# Designing a minibinder for a HicB-like antitoxin protein

The target is a HicB-like antitoxin domain-containing protein from Chloroflexota, possibly just one domain of it: MDFAKILQSKLEADGSMRHILLYTDEDGAWCASVPSLPGCHSQGATREETLVNIKEAIALYVEALKEDGVPVPDEPEIMVLEQV

The starting binder has 93 residues: SEEKEEILEKFVDAIYELLIEFVRFHIRRRRKREEEEEEEEEEEESEEELEEIKRKLKEIKNLIKKFDDDDGDELLRLIEKIENYISIMKKRQ

Backbone model:
Amino acid sequence: MDFAKILQSKLEADGSMRHILLYTDEDGAWCASVPSLPGCHSQGATREETLVNIKEAIALYVEALKEDGVPVPDEPEIMVLEQV
Amino acid sequence: SEEKEEILEKFVDAIYELLIEFVRFHIRRRRKREEEEEEEEEEEESEEELEEIKRKLKEIKNLIKKFDDDDGDELLRLIEKIENYISIMKKRQ
């Protein structure tokens, strides 16, 4: 039995769409954050790895909220990045 | 064997539960900082809670090493991924 696959199935339960910020840090690592879920972050060596990791982080974050009885924040339909 | 697979699956469940426990801790600590603005005494309690999670992960890791095979190696890589999540979320708060 593939144990990584078992964990993956627990982490892939959330099919909702969320906006992410995808960027590189000072060391060149790819990073992602989720504006609607404060503190939800991921990293990876590649953009693709980081996208996989942030999806897992979102699923964990949402499950943690549910276990604490905290409402899951809605995702705004539109987000805009502005410079001020 | 089925018996080994059951034991290893229980390790996966334990690892998942610890990861959820950490994410709950992270969310609660972040919200307290936003609500109160002062947290010196709560910071000490938070560090103890985080160290307990890390201690449990180390204990599971040591038990998995006794398998010394491909299944054990797979689980150790899974724990490494979780330790990375913990590190990223703690650093990025």

The site spans the target's N-terminal helix (F3, L7, K10), a helix bearing both nonpolar residues (A57, L60, Y61, A64) and acidic ones (E56, E63, E67, D68), and a loop and strand from P38 to Q43. Binder helices 1 and 3 face it.

All structures here are computer models, and every effect on binding is predicted from them rather than measured. Each round makes replacements in the best design so far and is compared with it.

## Round 1: V23N

Q: What is the expected affinity change for the V23N variant?

A: A large predicted decrease. The binder's V23, in helix 1, rests on target L60, Y61 and A64. With asparagine, no reliable bound structure emerges, probably because a polar amide is costly to bury against this nonpolar patch.

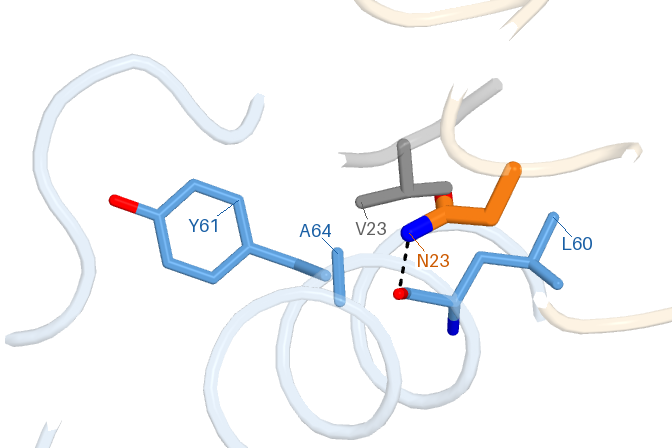
V23N beside target L60, Y61 and A64, with the old side chain gray, the new one orange and target residues blue. Only one of the repeated predictions is pictured each time, with dashes for its possible hydrogen bonds; the text counts only contacts that most of the models share.

## Round 2: L8F and V12E

Q: Do L8F and V12E weaken the modelled interaction?

A: Yes, severely. In helix 1, the binder's L8 touches target F3, while V12 touches target F3 and L7. The variant cannot be placed with confidence. Extra bulk or a buried charge could be responsible, but neither is tested alone.

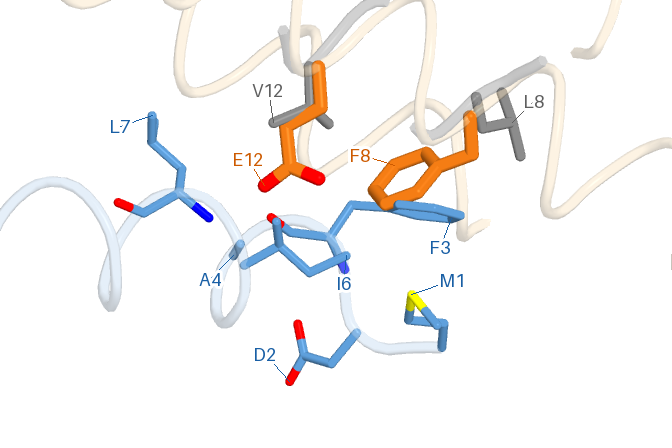
L8F and V12E, overlaid on the earlier pose, with target M1, D2, F3, A4, I6 and L7.

## Round 3: R28K

Q: Any predicted binding penalty from R28K?

A: None, and no bonus either. The binder's R28, in helix 1, forms a salt bridge with target D68, whereas lysine finds no lasting partner. That bridge appears dispensable, perhaps because binder R24 also pairs with D68. The design keeps R28.

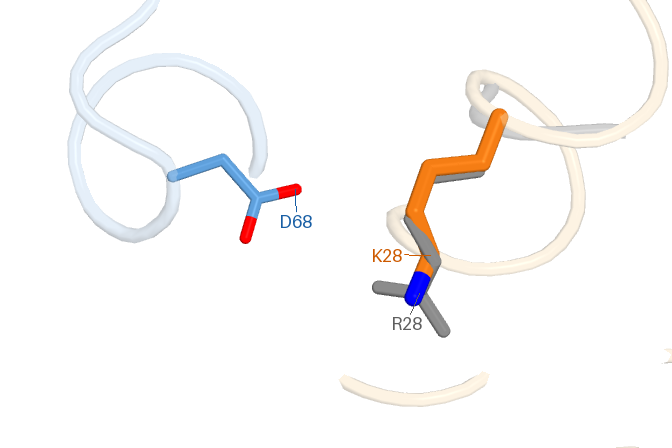
R28K with target D68.

## Round 4: I20V and R92H

Q: Is the binder predicted to bind better with I20V and R92H?

A: Yes, better. In helix 1, the binder's I20 lies against target L60 and E63, while the smaller valine meets E63, A64 and E67. In helix 3, histidine touches target H41 just as R92 does. Valine may fit the target helix more comfortably, though the credit cannot be divided. Both replacements are carried forward.

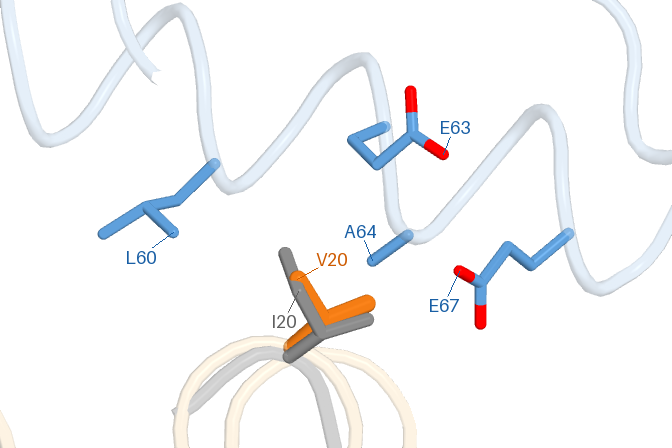
I20V with target L60, E63, A64 and E67.

## Round 5: V23F

Q: Does V23F bring stronger computed binding than the best design so far?

A: Yes, stronger binding is predicted. Like valine, phenylalanine covers target L60 and Y61, but it reaches A57 in place of A64. Binder M89 also gains contact with target H41. Together with round 1, this suggests that position 23 needs a nonpolar side chain and has room for a ring. V23F is kept.

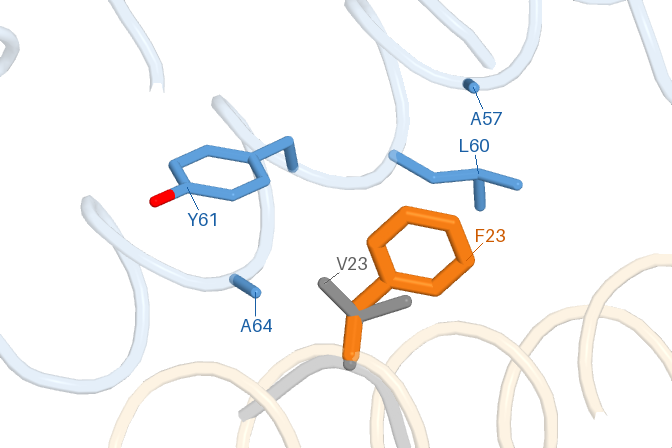
V23F with target A57, L60, Y61 and A64.

## Round 6: E5R, I27M and Y85I

Q: What affinity change is expected from E5R, I27M and Y85I?

A: A steep predicted drop, with no dependable pose. Beforehand, binder E5 touches target M1, and binder I27 touches target Y61 and L65. The binder's Y85, in helix 3, lies against target N53, E56 and A57, hydrogen-bonding to E56 and the N53 backbone. Isoleucine has no hydroxyl for such bonds, a plausible but unisolated cause.

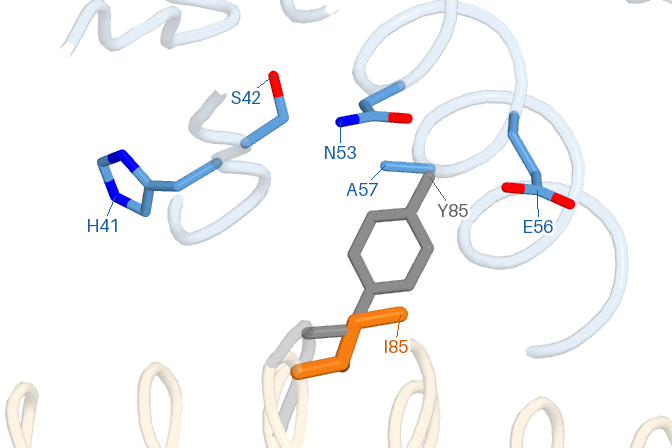
Y85I, overlaid on the earlier pose, with target H41, S42, N53, E56 and A57.

## Round 7: R30H

Q: Does R30H weaken the predicted interaction?

A: No, it is essentially unaffected. At this helix 1 position, arginine and histidine both lean on target P38 and G39, so a full positive charge seems unnecessary. Added contacts from binder L19 and Y85 bring no clear benefit, and R30 stays.

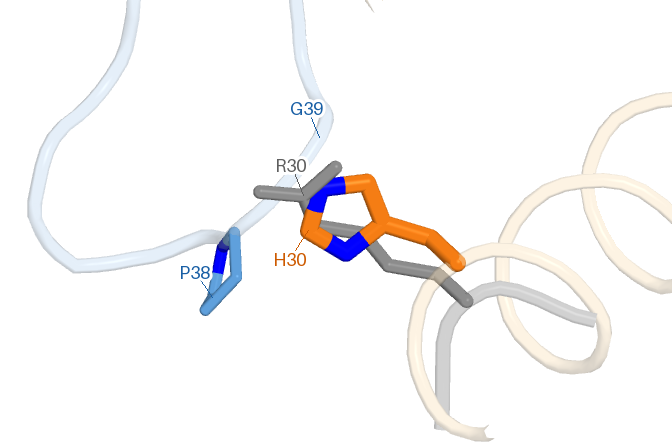
R30H with target P38 and G39.

## Round 8: L19V, E74V and L78I

Q: Any computed penalty from L19V, E74V and L78I?

A: Yes, a heavy one, and the bound arrangement becomes uncertain. Beforehand, binder L19 in helix 1 meets target L60. In helix 3, binder E74 hydrogen-bonds to the backbone of target F3, and L78 grazes target F3 and L7. Valine cannot make that side-chain bond, and all the new residues are beta-branched, which may unsettle the helices.

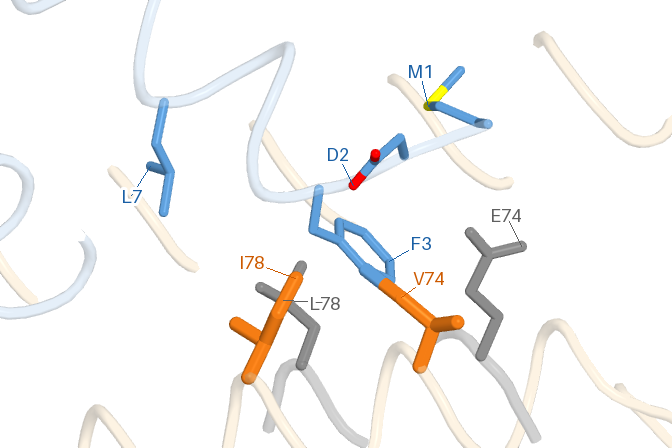
E74V and L78I with target M1, D2, F3 and L7.

## Round 9: Y16F and R24Q

Q: Is binding expected to be better with Y16F and R24Q?

A: No, it is predicted to be far worse. Both sit in helix 1. The binder's Y16 covers target L7, K10 and L11, but phenylalanine retains only K10. Neutral glutamine still touches target A64 but gives up R24's salt bridges to target E67 and D68. Either loss may matter.

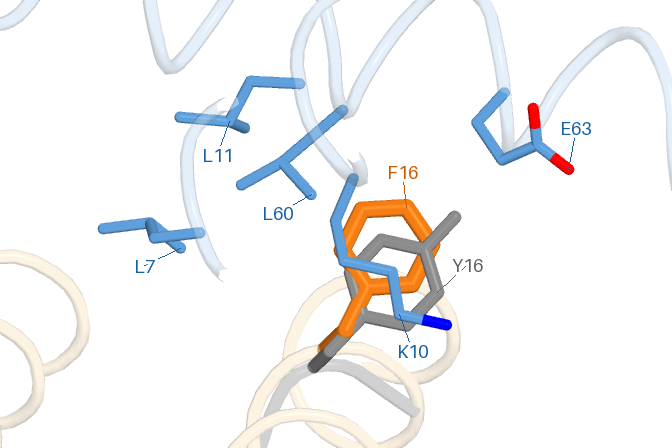
Y16F with target L7, K10, L11, L60 and E63.

## Round 10: I88V

Q: Does I88V bring stronger modelled binding than the best design so far?

A: No, the two are about level. From helix 3, either side chain rests on the target strand at H41, S42 and Q43, so isoleucine's extra carbon appears to add little. I88 remains.

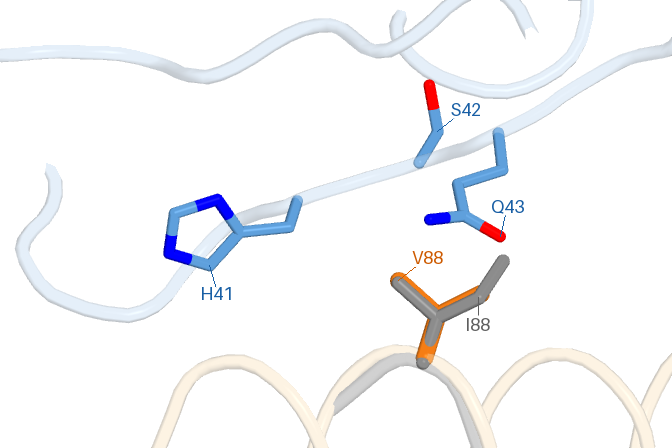
I88V with target H41, S42 and Q43.

## Round 11: K91R

Q: What is the expected affinity change for K91R?

A: None to speak of. The binder's K91, in helix 3, pairs with target D25, while arginine instead hydrogen-bonds to target Q43. One polar contact seems to offset the other, and K91 is retained.

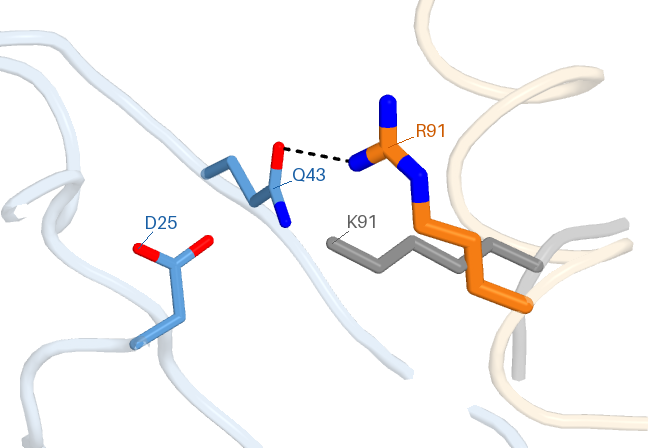
K91R with target D25 and Q43.

## Round 12: L8F, V20T and K81F

Q: Do L8F, V20T and K81F weaken the computed interaction?

A: Yes, greatly, and no trustworthy complex results. Phenylalanine cannot reproduce binder K81's salt bridge from helix 3 to target E56, or its hydrogen bond to target N53. Threonine adds a hydroxyl near target A64, and L8F again adds bulk by target F3. Any of these could contribute.

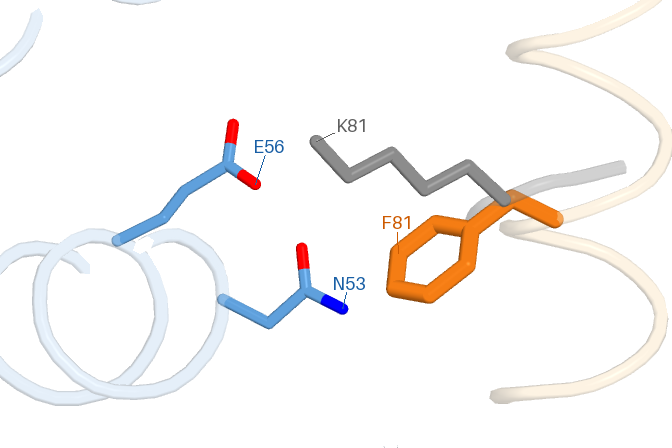
K81F, overlaid on the earlier pose, with target N53 and E56.

## Round 13: E5I and E74D

Q: Any predicted penalty from E5I and E74D?

A: Yes, a large one, leaving the binder's placement unresolved. Aspartate keeps the charge of binder E74, near target D2, but may be too short to reach the target's F3 backbone. That would fit round 8, although altering binder E5, beside target M1, could also be the cause.

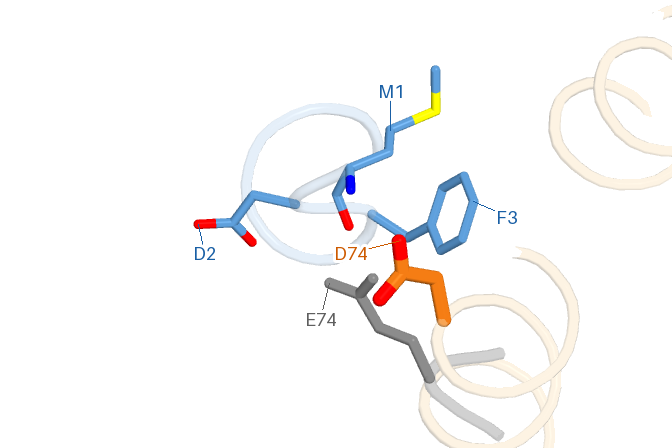
E74D, overlaid on the earlier pose, with target M1, D2 and F3.

## Round 14: E17R, R31Q and M89F

Q: Is the binder predicted to bind better with E17R, R31Q and M89F?

A: Yes, better. In helix 1, binder E17 has no stable partner, whereas arginine forms a salt bridge with target E67. R31Q gives up only glancing contact with target L65 and V70. In helix 3, M89F keeps target H41 but loses C40. Binder Y16 also gains a hydrogen bond to target E63. The new charge pair is a likely contributor, though untested alone. All three replacements are adopted.

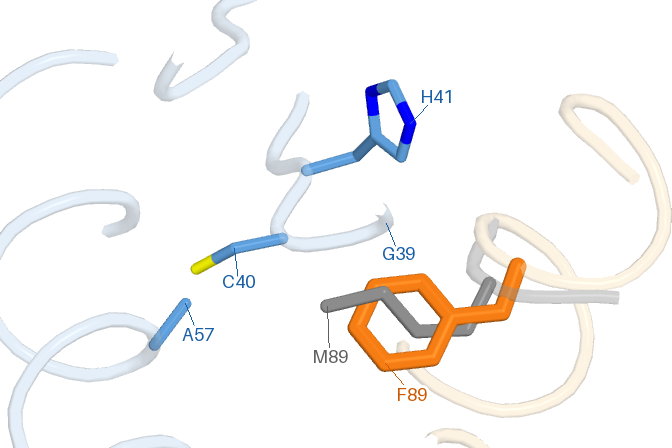
M89F with target G39, C40, H41 and A57.

## Round 15: R30H

Q: Does R30H bring stronger computed binding than the updated best design?

A: No, predicted binding about matches it. As in round 7, histidine preserves the contacts with target P38 and G39. The design keeps arginine.

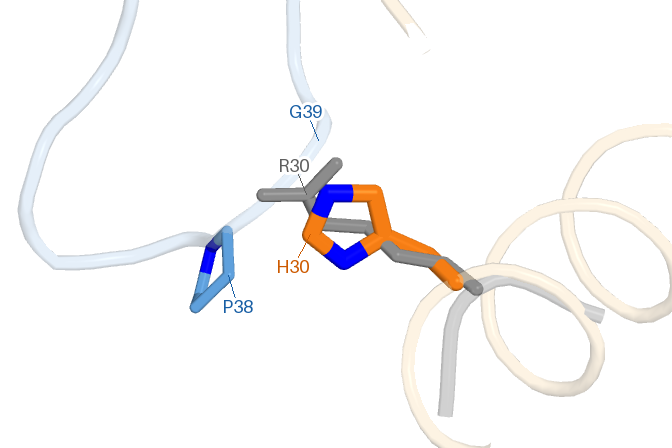
R30H beside target P38 and G39.

## Round 16: R24K, I64V and S87K

Q: What affinity change is expected from R24K, I64V and S87K?

A: Hardly any. Lysine preserves binder R24's salt bridges with target E67 and D68, suggesting that either positive side chain can serve. Binder positions 64 (helix 2) and 87 (helix 3) have no persistent target contact before or after. These replacements are not kept.

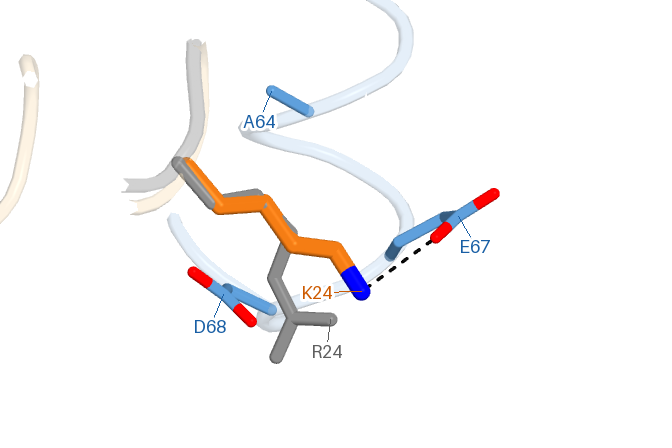
R24K with target A64, E67 and D68.

## The resulting design

The best design overall comes from round 14 and carries E17R, I20V, V23F, R31Q, M89F and R92H. It has a confidently modelled interface and is predicted to bind far better than the starting binder.

Its sequence is: SEEKEEILEKFVDAIYRLLVEFFRFHIRRRQKREEEEEEEEEEEESEEELEEIKRKLKEIKNLIKKFDDDDGDELLRLIEKIENYISIFKKHQ

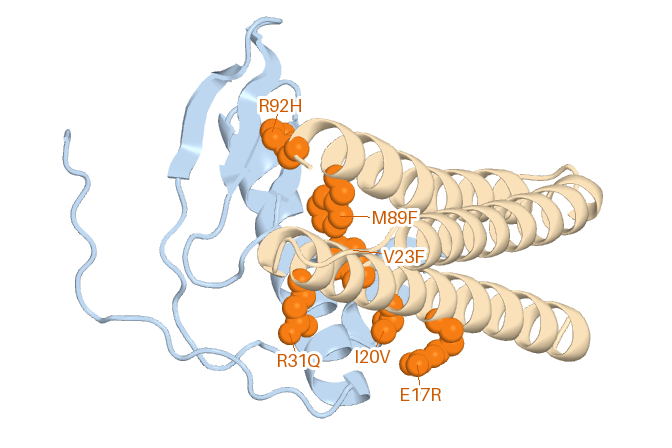
The final complex, with the target pale blue, the binder pale orange and side chains that differ from the start as orange spheres.

## What this target wants from a binder

The predictions favor nonpolar cover for the target's A57, L60, Y61 and A64 patch. The clearest evidence is at binder position 23, where phenylalanine helps and asparagine is strongly disfavored. Binder L19, V20 and I27 flank it, while L8, V12 and Y16 cover the target's N-terminal helix.

Around this core, the models favor positive side chains facing target acids: arginine at binder position 17, arginine or lysine at 24, and lysine at 81. They also support keeping the hydrogen bonds of binder Y16, E74 and Y85. This evidence comes from combined replacements, so individual contributions remain uncertain.

Binder positions 28, 30, 88 and 91 tolerate the substitutions tried, with no predicted gain. The predictions argue against burying polar groups on the nonpolar patches, removing charge pairs at binder positions 24 and 81, or shortening the binder's E74.